# Shaping a minibinder against an ESAT-6-like protein

Our target was an ESAT-6-like protein from Nocardia.

Target sequence: MLYDEAAITQLYDSLHTNYTKLVQEAENMNSAATNLNAAWEGSGLDGFNTAKGKWDTEYQEALTLLNKMATAVDNALVRAFQTDKTIGDGFGA

Starting minibinder: SSALARRAARQQVAKLRKKLRELRKEYKVASGKRRRRLRRRQRIAILFMQAIADVLQESKNPKDRELGDEIARIAAEAVAELRAQ

Predicted starting complex, target first:
């Protein structure tokens, strides 16, 4: 049981580290998008504010989806450990 | 809805598929308690893929749902392989 928990936690940590890296990439892209909107899409201030609003919405949707996936994996991990305790005890009731 | 979230899901599934291949190789030469532990680890990796697929399949964005469907098919193939071991 403890052996399996450590191996499963290691797999989970690898997935979690990858989510953290992708959140950082999303933050970097958000900064770059702000700079590009100021320089490239500019139809003046109104054009910039419209493009930034759309980007902010898409950025928040990406973070929400990343967090939902991370939470779903967390829940799967918790359920897996609960099943292990039941099976690992060898108790029928 | 963004390409970033879909890229994250693909990377995670690629890691899980690689881990499943490694676990299957170890399973073929294992016996006793080790064989049972390896089979359980494969099931948990598949559960992680299913969790990711479930989230994507509920998305309002059709590209997210399409990827969710793809990941669900990959997980189903992994279940079939697990049962055939």

Every structure and every effect on binding that I describe came from computation, not from an experiment.

## Along the binder's first helix

The first variant carried A8→G, at an alanine that rested against target L22. Were the binder to take on this mutation, the prediction ran, binding would improve greatly. The glycine only grazed target N18 and L22, so I inferred that losing the methyl group let the helices settle together. This became the best design so far.

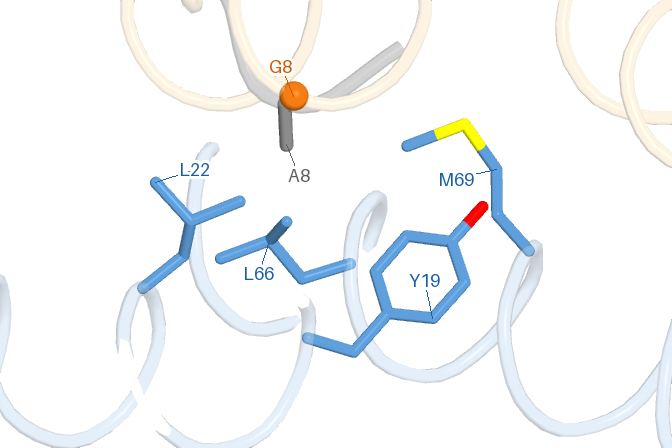
A8→G near target Y19, L22, L66 and M69, with the old side chain gray, the new one orange and target residues blue. Here and below, any dashes link polar atoms that lie close in one sampled model; the text follows the consensus of the predictions, so the two can differ.

On that background came L4→I/Q12→N. The leucine had touched target A26 and A62, and the glutamine had hydrogen-bonded to target N18 and the L15 backbone. In silico, the pair raised affinity, and both were carried forward. The isoleucine met target L22, E25 and A26. The shorter asparagine kept those hydrogen bonds and added one to target Y19, a plausible benefit, though this variant could not separate the mutations.

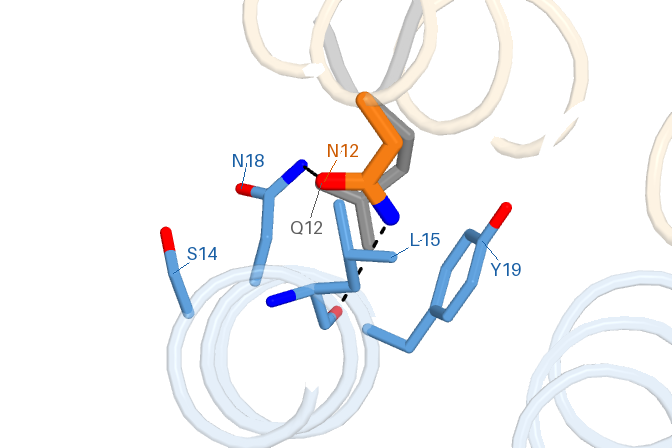
Q12→N beside target S14, L15, N18 and Y19.

N12→W/D64→E replaced that hydrogen-bonding asparagine, along with a third-helix aspartate that skimmed target L65. As I read the prediction, this was a large loss for binding. The tryptophan reached target M69, A70 and V73, and the glutamate leaned on target L65. Those contacts probably could not repay the lost bonds to target Y19 and the L15 backbone, although either mutation could have contributed.

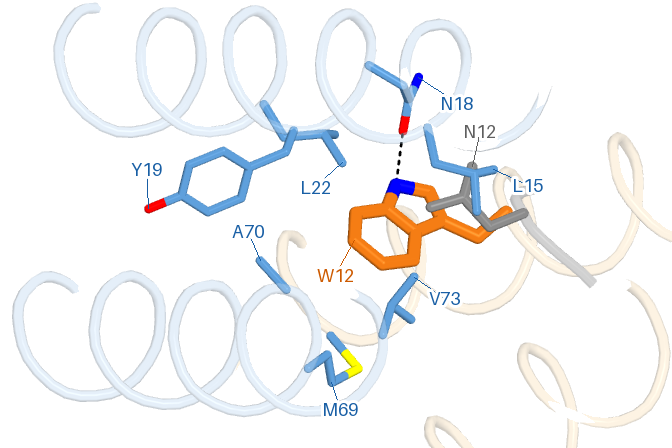
N12→W among target L15, N18, Y19, M69 and V73.

Next came A5→E/R40→E. The alanine had sat against target L65 and L66, while the second-helix arginine formed salt bridges with target D4 and D84. The pair was predicted to make the design bind far worse. No reliable pose emerged, so I could only suspect the costs of placing one negative charge among leucines and another opposite aspartates.

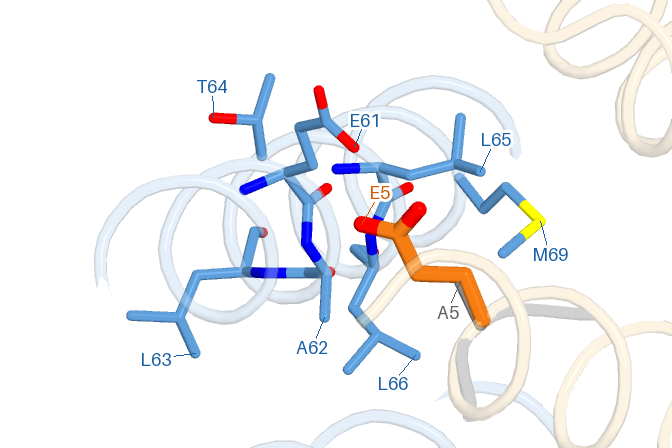
A5→E laid onto the earlier design's pose, near target A62, L65 and L66.

K15→I removed a lysine that hydrogen-bonded to target S14 and touched target L15. By the computation, this was probably a neutral change, and it was not kept. The isoleucine retained only the leucine contact, suggesting that the bonds to the serine were worth little.

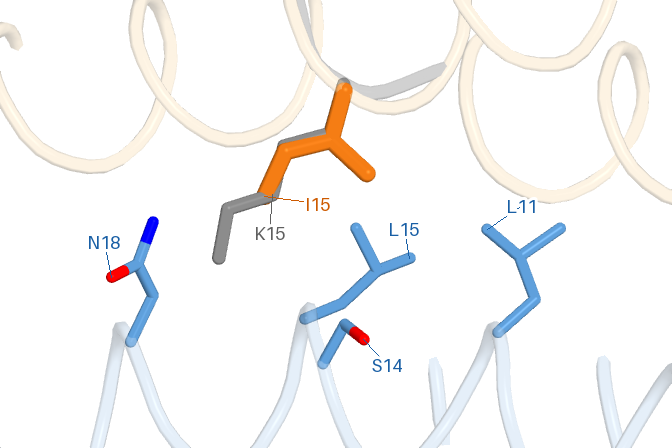
K15→I beside target L11, S14, L15 and N18.

L16→W enlarged a leucine nestled against target L11 and L15. This mutation sharply weakened modelled binding. The tryptophan traded that packing for a hydrogen bond to the target's L11 backbone, and binder N12 lost its bond to target Y19. The bulky ring probably disturbed the fit along the helix.

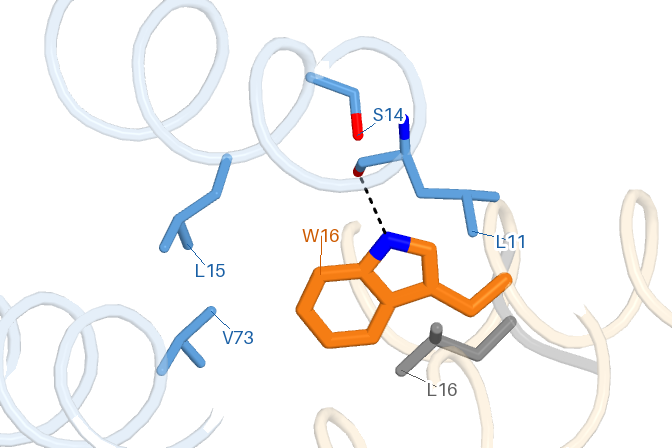
L16→W near target L11, S14, L15 and V73.

## Along the binder's second helix

F48→Y added a hydroxyl to a ring surrounded by target L11, Y12, L15, V73, A76 and L77. Were the binder to adopt it, the expected result would be a loss of binding. The tyrosine kept the same neighbours but found no hydrogen bond to the target, so its hydroxyl probably paid a price for entering this greasy pocket.

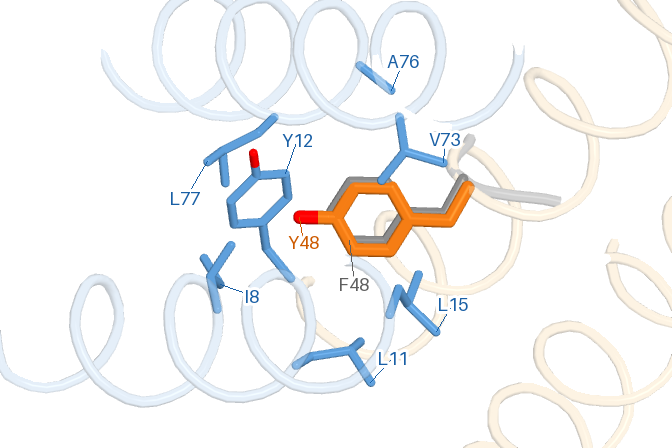
F48→Y among target L11, Y12, L15, V73, A76 and L77.

R43→G removed an arginine that hydrogen-bonded to the target's D89 backbone and lay against its G90 and F91. In silico, affinity hardly moved, and the arginine stayed. The glycine merely brushed target I87 and F91, while binder Q50 picked up a contact with the latter, perhaps compensating.

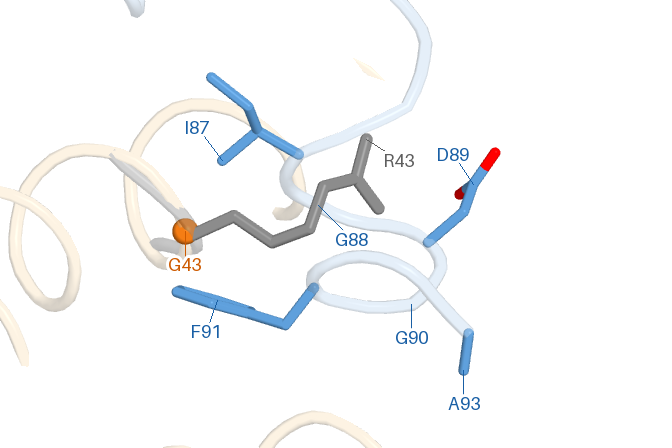
R43→G beside target I87, D89, G90 and F91.

R37→Y exchanged an arginine that leaned on target D4. The way I saw it, this was a non-event for predicted binding, and it was not retained. The tyrosine scarcely reached target M1 and D4, which suggested that this edge of the interface contributed little.

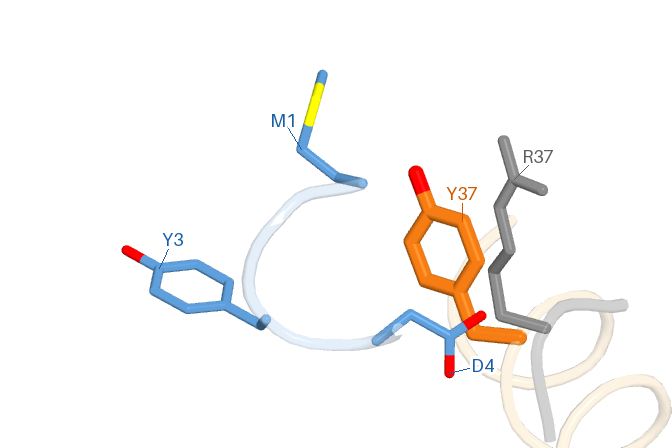
R37→Y near target M1, Y3 and D4.

R43→W returned to the arginine beside target D89, G90 and F91. The computed binding was about the same, so the best design so far stood. The tryptophan hydrogen-bonded to the target's G88 backbone and touched its F91. With both glycine and tryptophan tolerated, this target loop seemed undemanding.

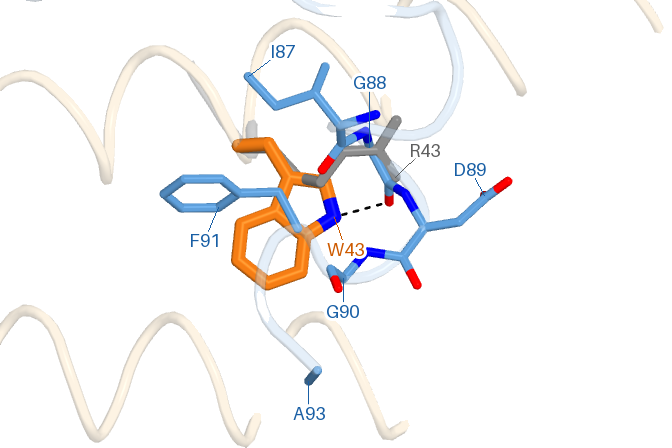
R43→W beside target G88, D89, G90 and F91.

L47→A/A51→I shrank a leucine touching target A76 and enlarged an alanine touching target A72. The prediction pointed to a much worse binder. It could not be placed on the target with confidence. The new alanine may have left a gap, or the isoleucine may have wedged the helices apart, but neither was tried alone.

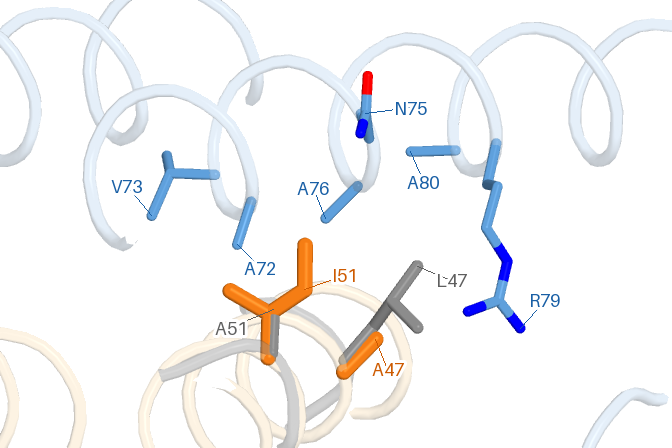
L47→A/A51→I laid onto the earlier design's pose, near target A72, V73, A76 and A80.

## Around target N18 and Y19

G8→V put a branched side chain where glycine had lightly touched target N18, Y19 and L22. It greatly weakened predicted binding. The valine pressed against target N18 and L66, but binder R7 lost its salt bridge to target E25, and binder Q11 and N12 lost bonds to target N18 and the L15 backbone, respectively. With alanine and valine both trailing glycine, I inferred that space was tight.

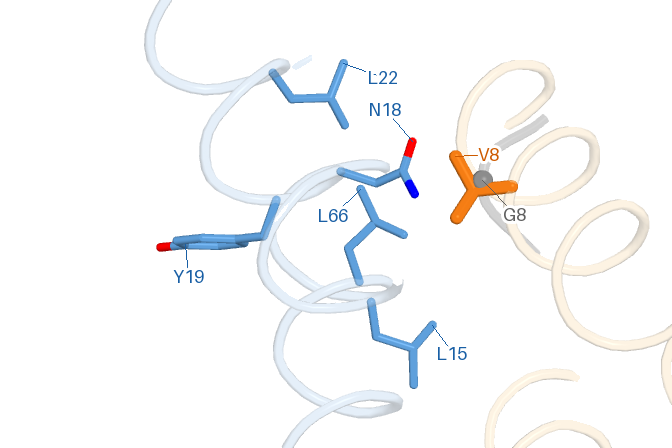
G8→V among target N18, Y19, L22 and L66.

A9→I/N12→I replaced an alanine against target M69 and the asparagine bonded to target L15, N18 and Y19. Were the binder to take on both, modelled binding would fall steeply. There was no trustworthy pose to inspect, though crowding near the methionine and the loss of hydrogen bonds were both plausible causes.

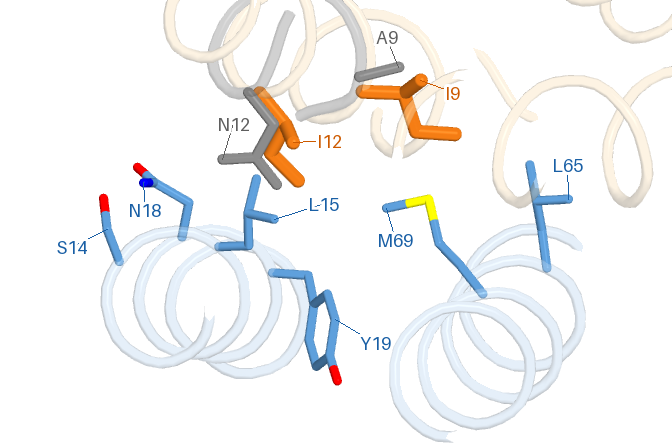
A9→I/N12→I near target L15, N18, Y19 and M69.

N12→Q restored the original glutamine at that same hydrogen-bonding site, leaving binder I4 in place. In silico, it lowered affinity. The glutamine held the target's L15 backbone but lost the bonds to its N18 and Y19. This isolated the asparagine's advantage: its shorter reach apparently positioned the amide better.

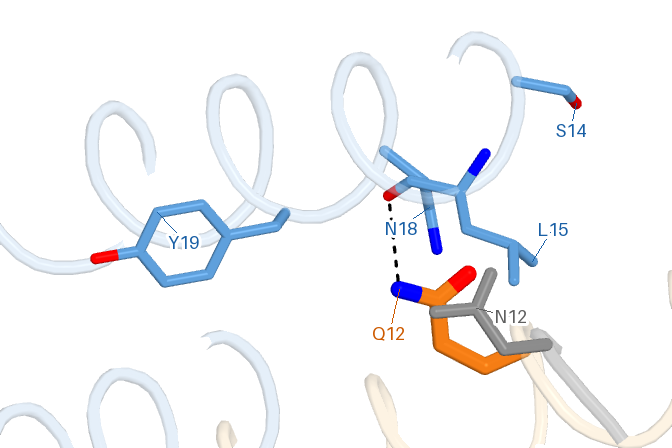
N12→Q beside target S14, L15, N18 and Y19.

## Across the target's helices, from M69 to L11

L56→K swapped out a leucine lying against target L65 and M69. To my eye, the computed outcome was a heavy loss for binding. No dependable complex was predicted, possibly because a charged lysine could not be comfortably buried against these nonpolar side chains.

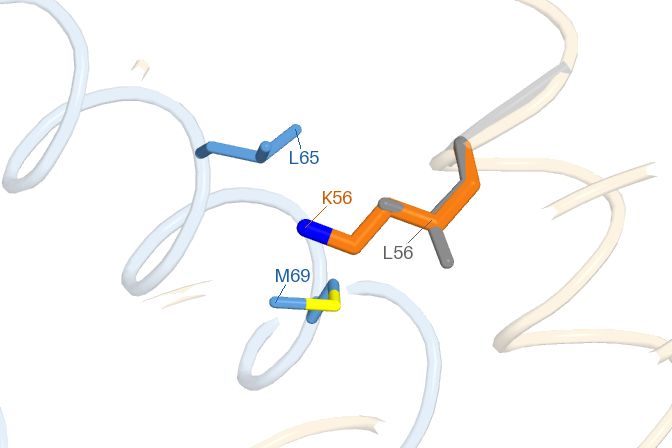
L56→K laid onto the earlier design's pose, beside target L65 and M69.

K19→E reversed the charge of a residue touching target L11. It was predicted to make the design bind better, and this became the best design so far. The glutamate still touched that leucine, while binder R41 gave up its salt bridge with target D4 and shifted from target A7 to I8. These contacts did not explain the gain.

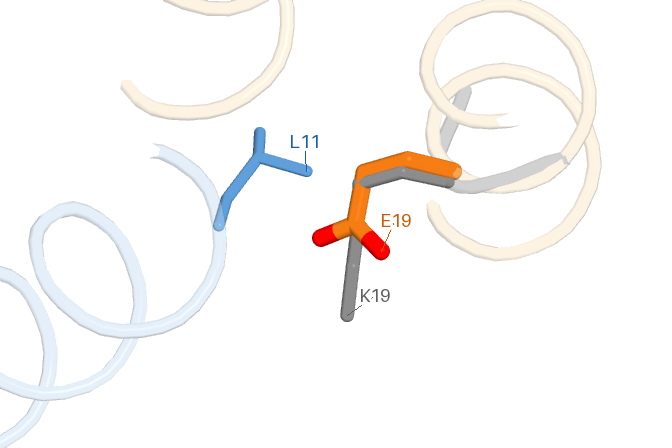
K19→E next to target L11.

With binder E19 in place came N12→I/R37→K. The asparagine had bonded to target L15, N18 and Y19, and the arginine now had a salt bridge with target D4. By prediction, this was probably a far worse binder. Both replacements touched the same target residues but lost the polar interactions. I suspected the missing amide, given the earlier variants, but the lysine could have shared the blame.

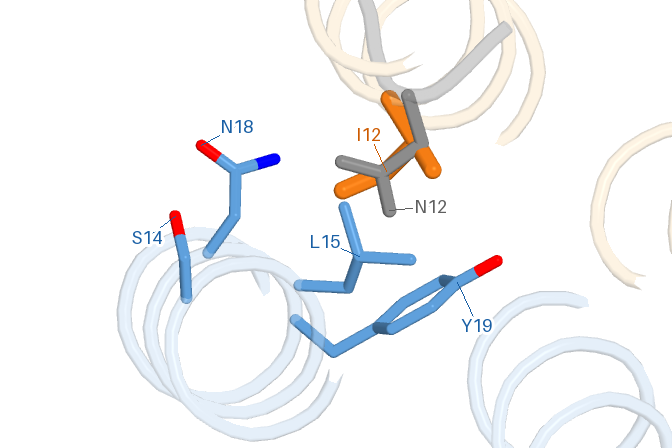
N12→I beside target S14, L15, N18 and Y19.

V55→M lengthened a valine seated against target K68 and M69. This mutation weakened computed binding by a wide margin. The methionine kept the same partners, so the contacts offered no clear reason; perhaps a long, flexible chain fitted less snugly than compact valine.

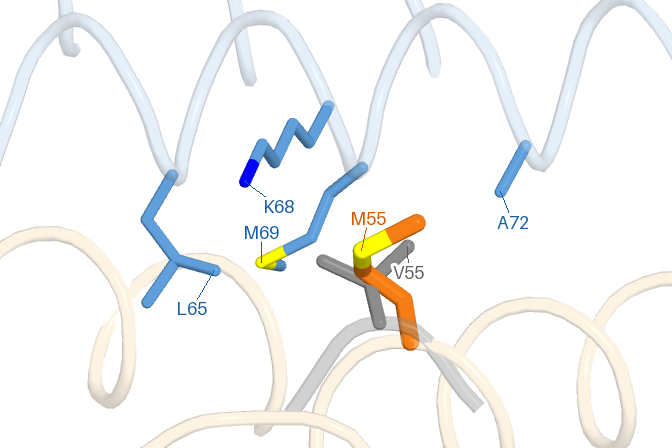
V55→M near target L65, K68, M69 and A72.

## The whole interface

The best design overall carried L4→I/A8→G/Q12→N/K19→E and was predicted to bind far better than the start, with a confidently modelled interface.

Final sequence: SSAIARRGARQNVAKLRKELRELRKEYKVASGKRRRRLRRRQRIAILFMQAIADVLQESKNPKDRELGDEIARIAAEAVAELRAQ

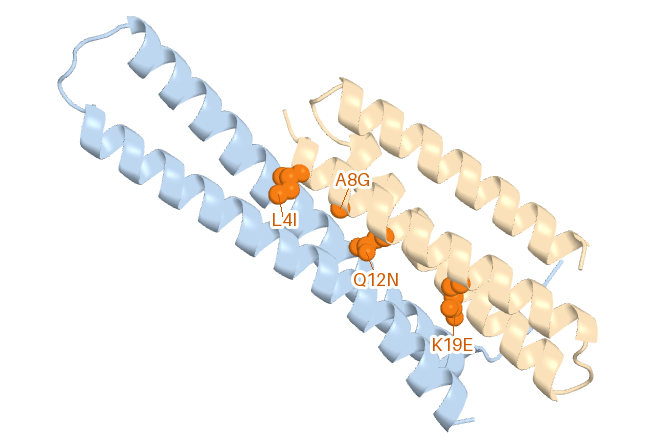
The final complex, with the target pale blue, the binder pale orange and side chains that differ from the start as orange spheres.

So what did this target want? On the binder's first helix, the predictions favored glycine at 8, asparagine at 12 to hydrogen-bond with target L15, N18 and Y19, and leucine over tryptophan at 16. They also preferred glutamate to lysine at 19, for unclear reasons, while isoleucine at 4 was never assessed alone.

On the second helix, they favored phenylalanine at 48 in the hydrophobic pocket, with valine at 55 and leucine at 56 against target M69. Paired mutations argued, less directly, for keeping the binder's alanines at 5, 9 and 51, leucine at 47, and arginine at 40 facing target D4 and D84. Binder positions 15, 37 and 43 tolerated what was tried. Above all, the predictions favored avoiding extra bulk where the helices ran close, and keeping charges and unpaired hydroxyls out of the nonpolar core.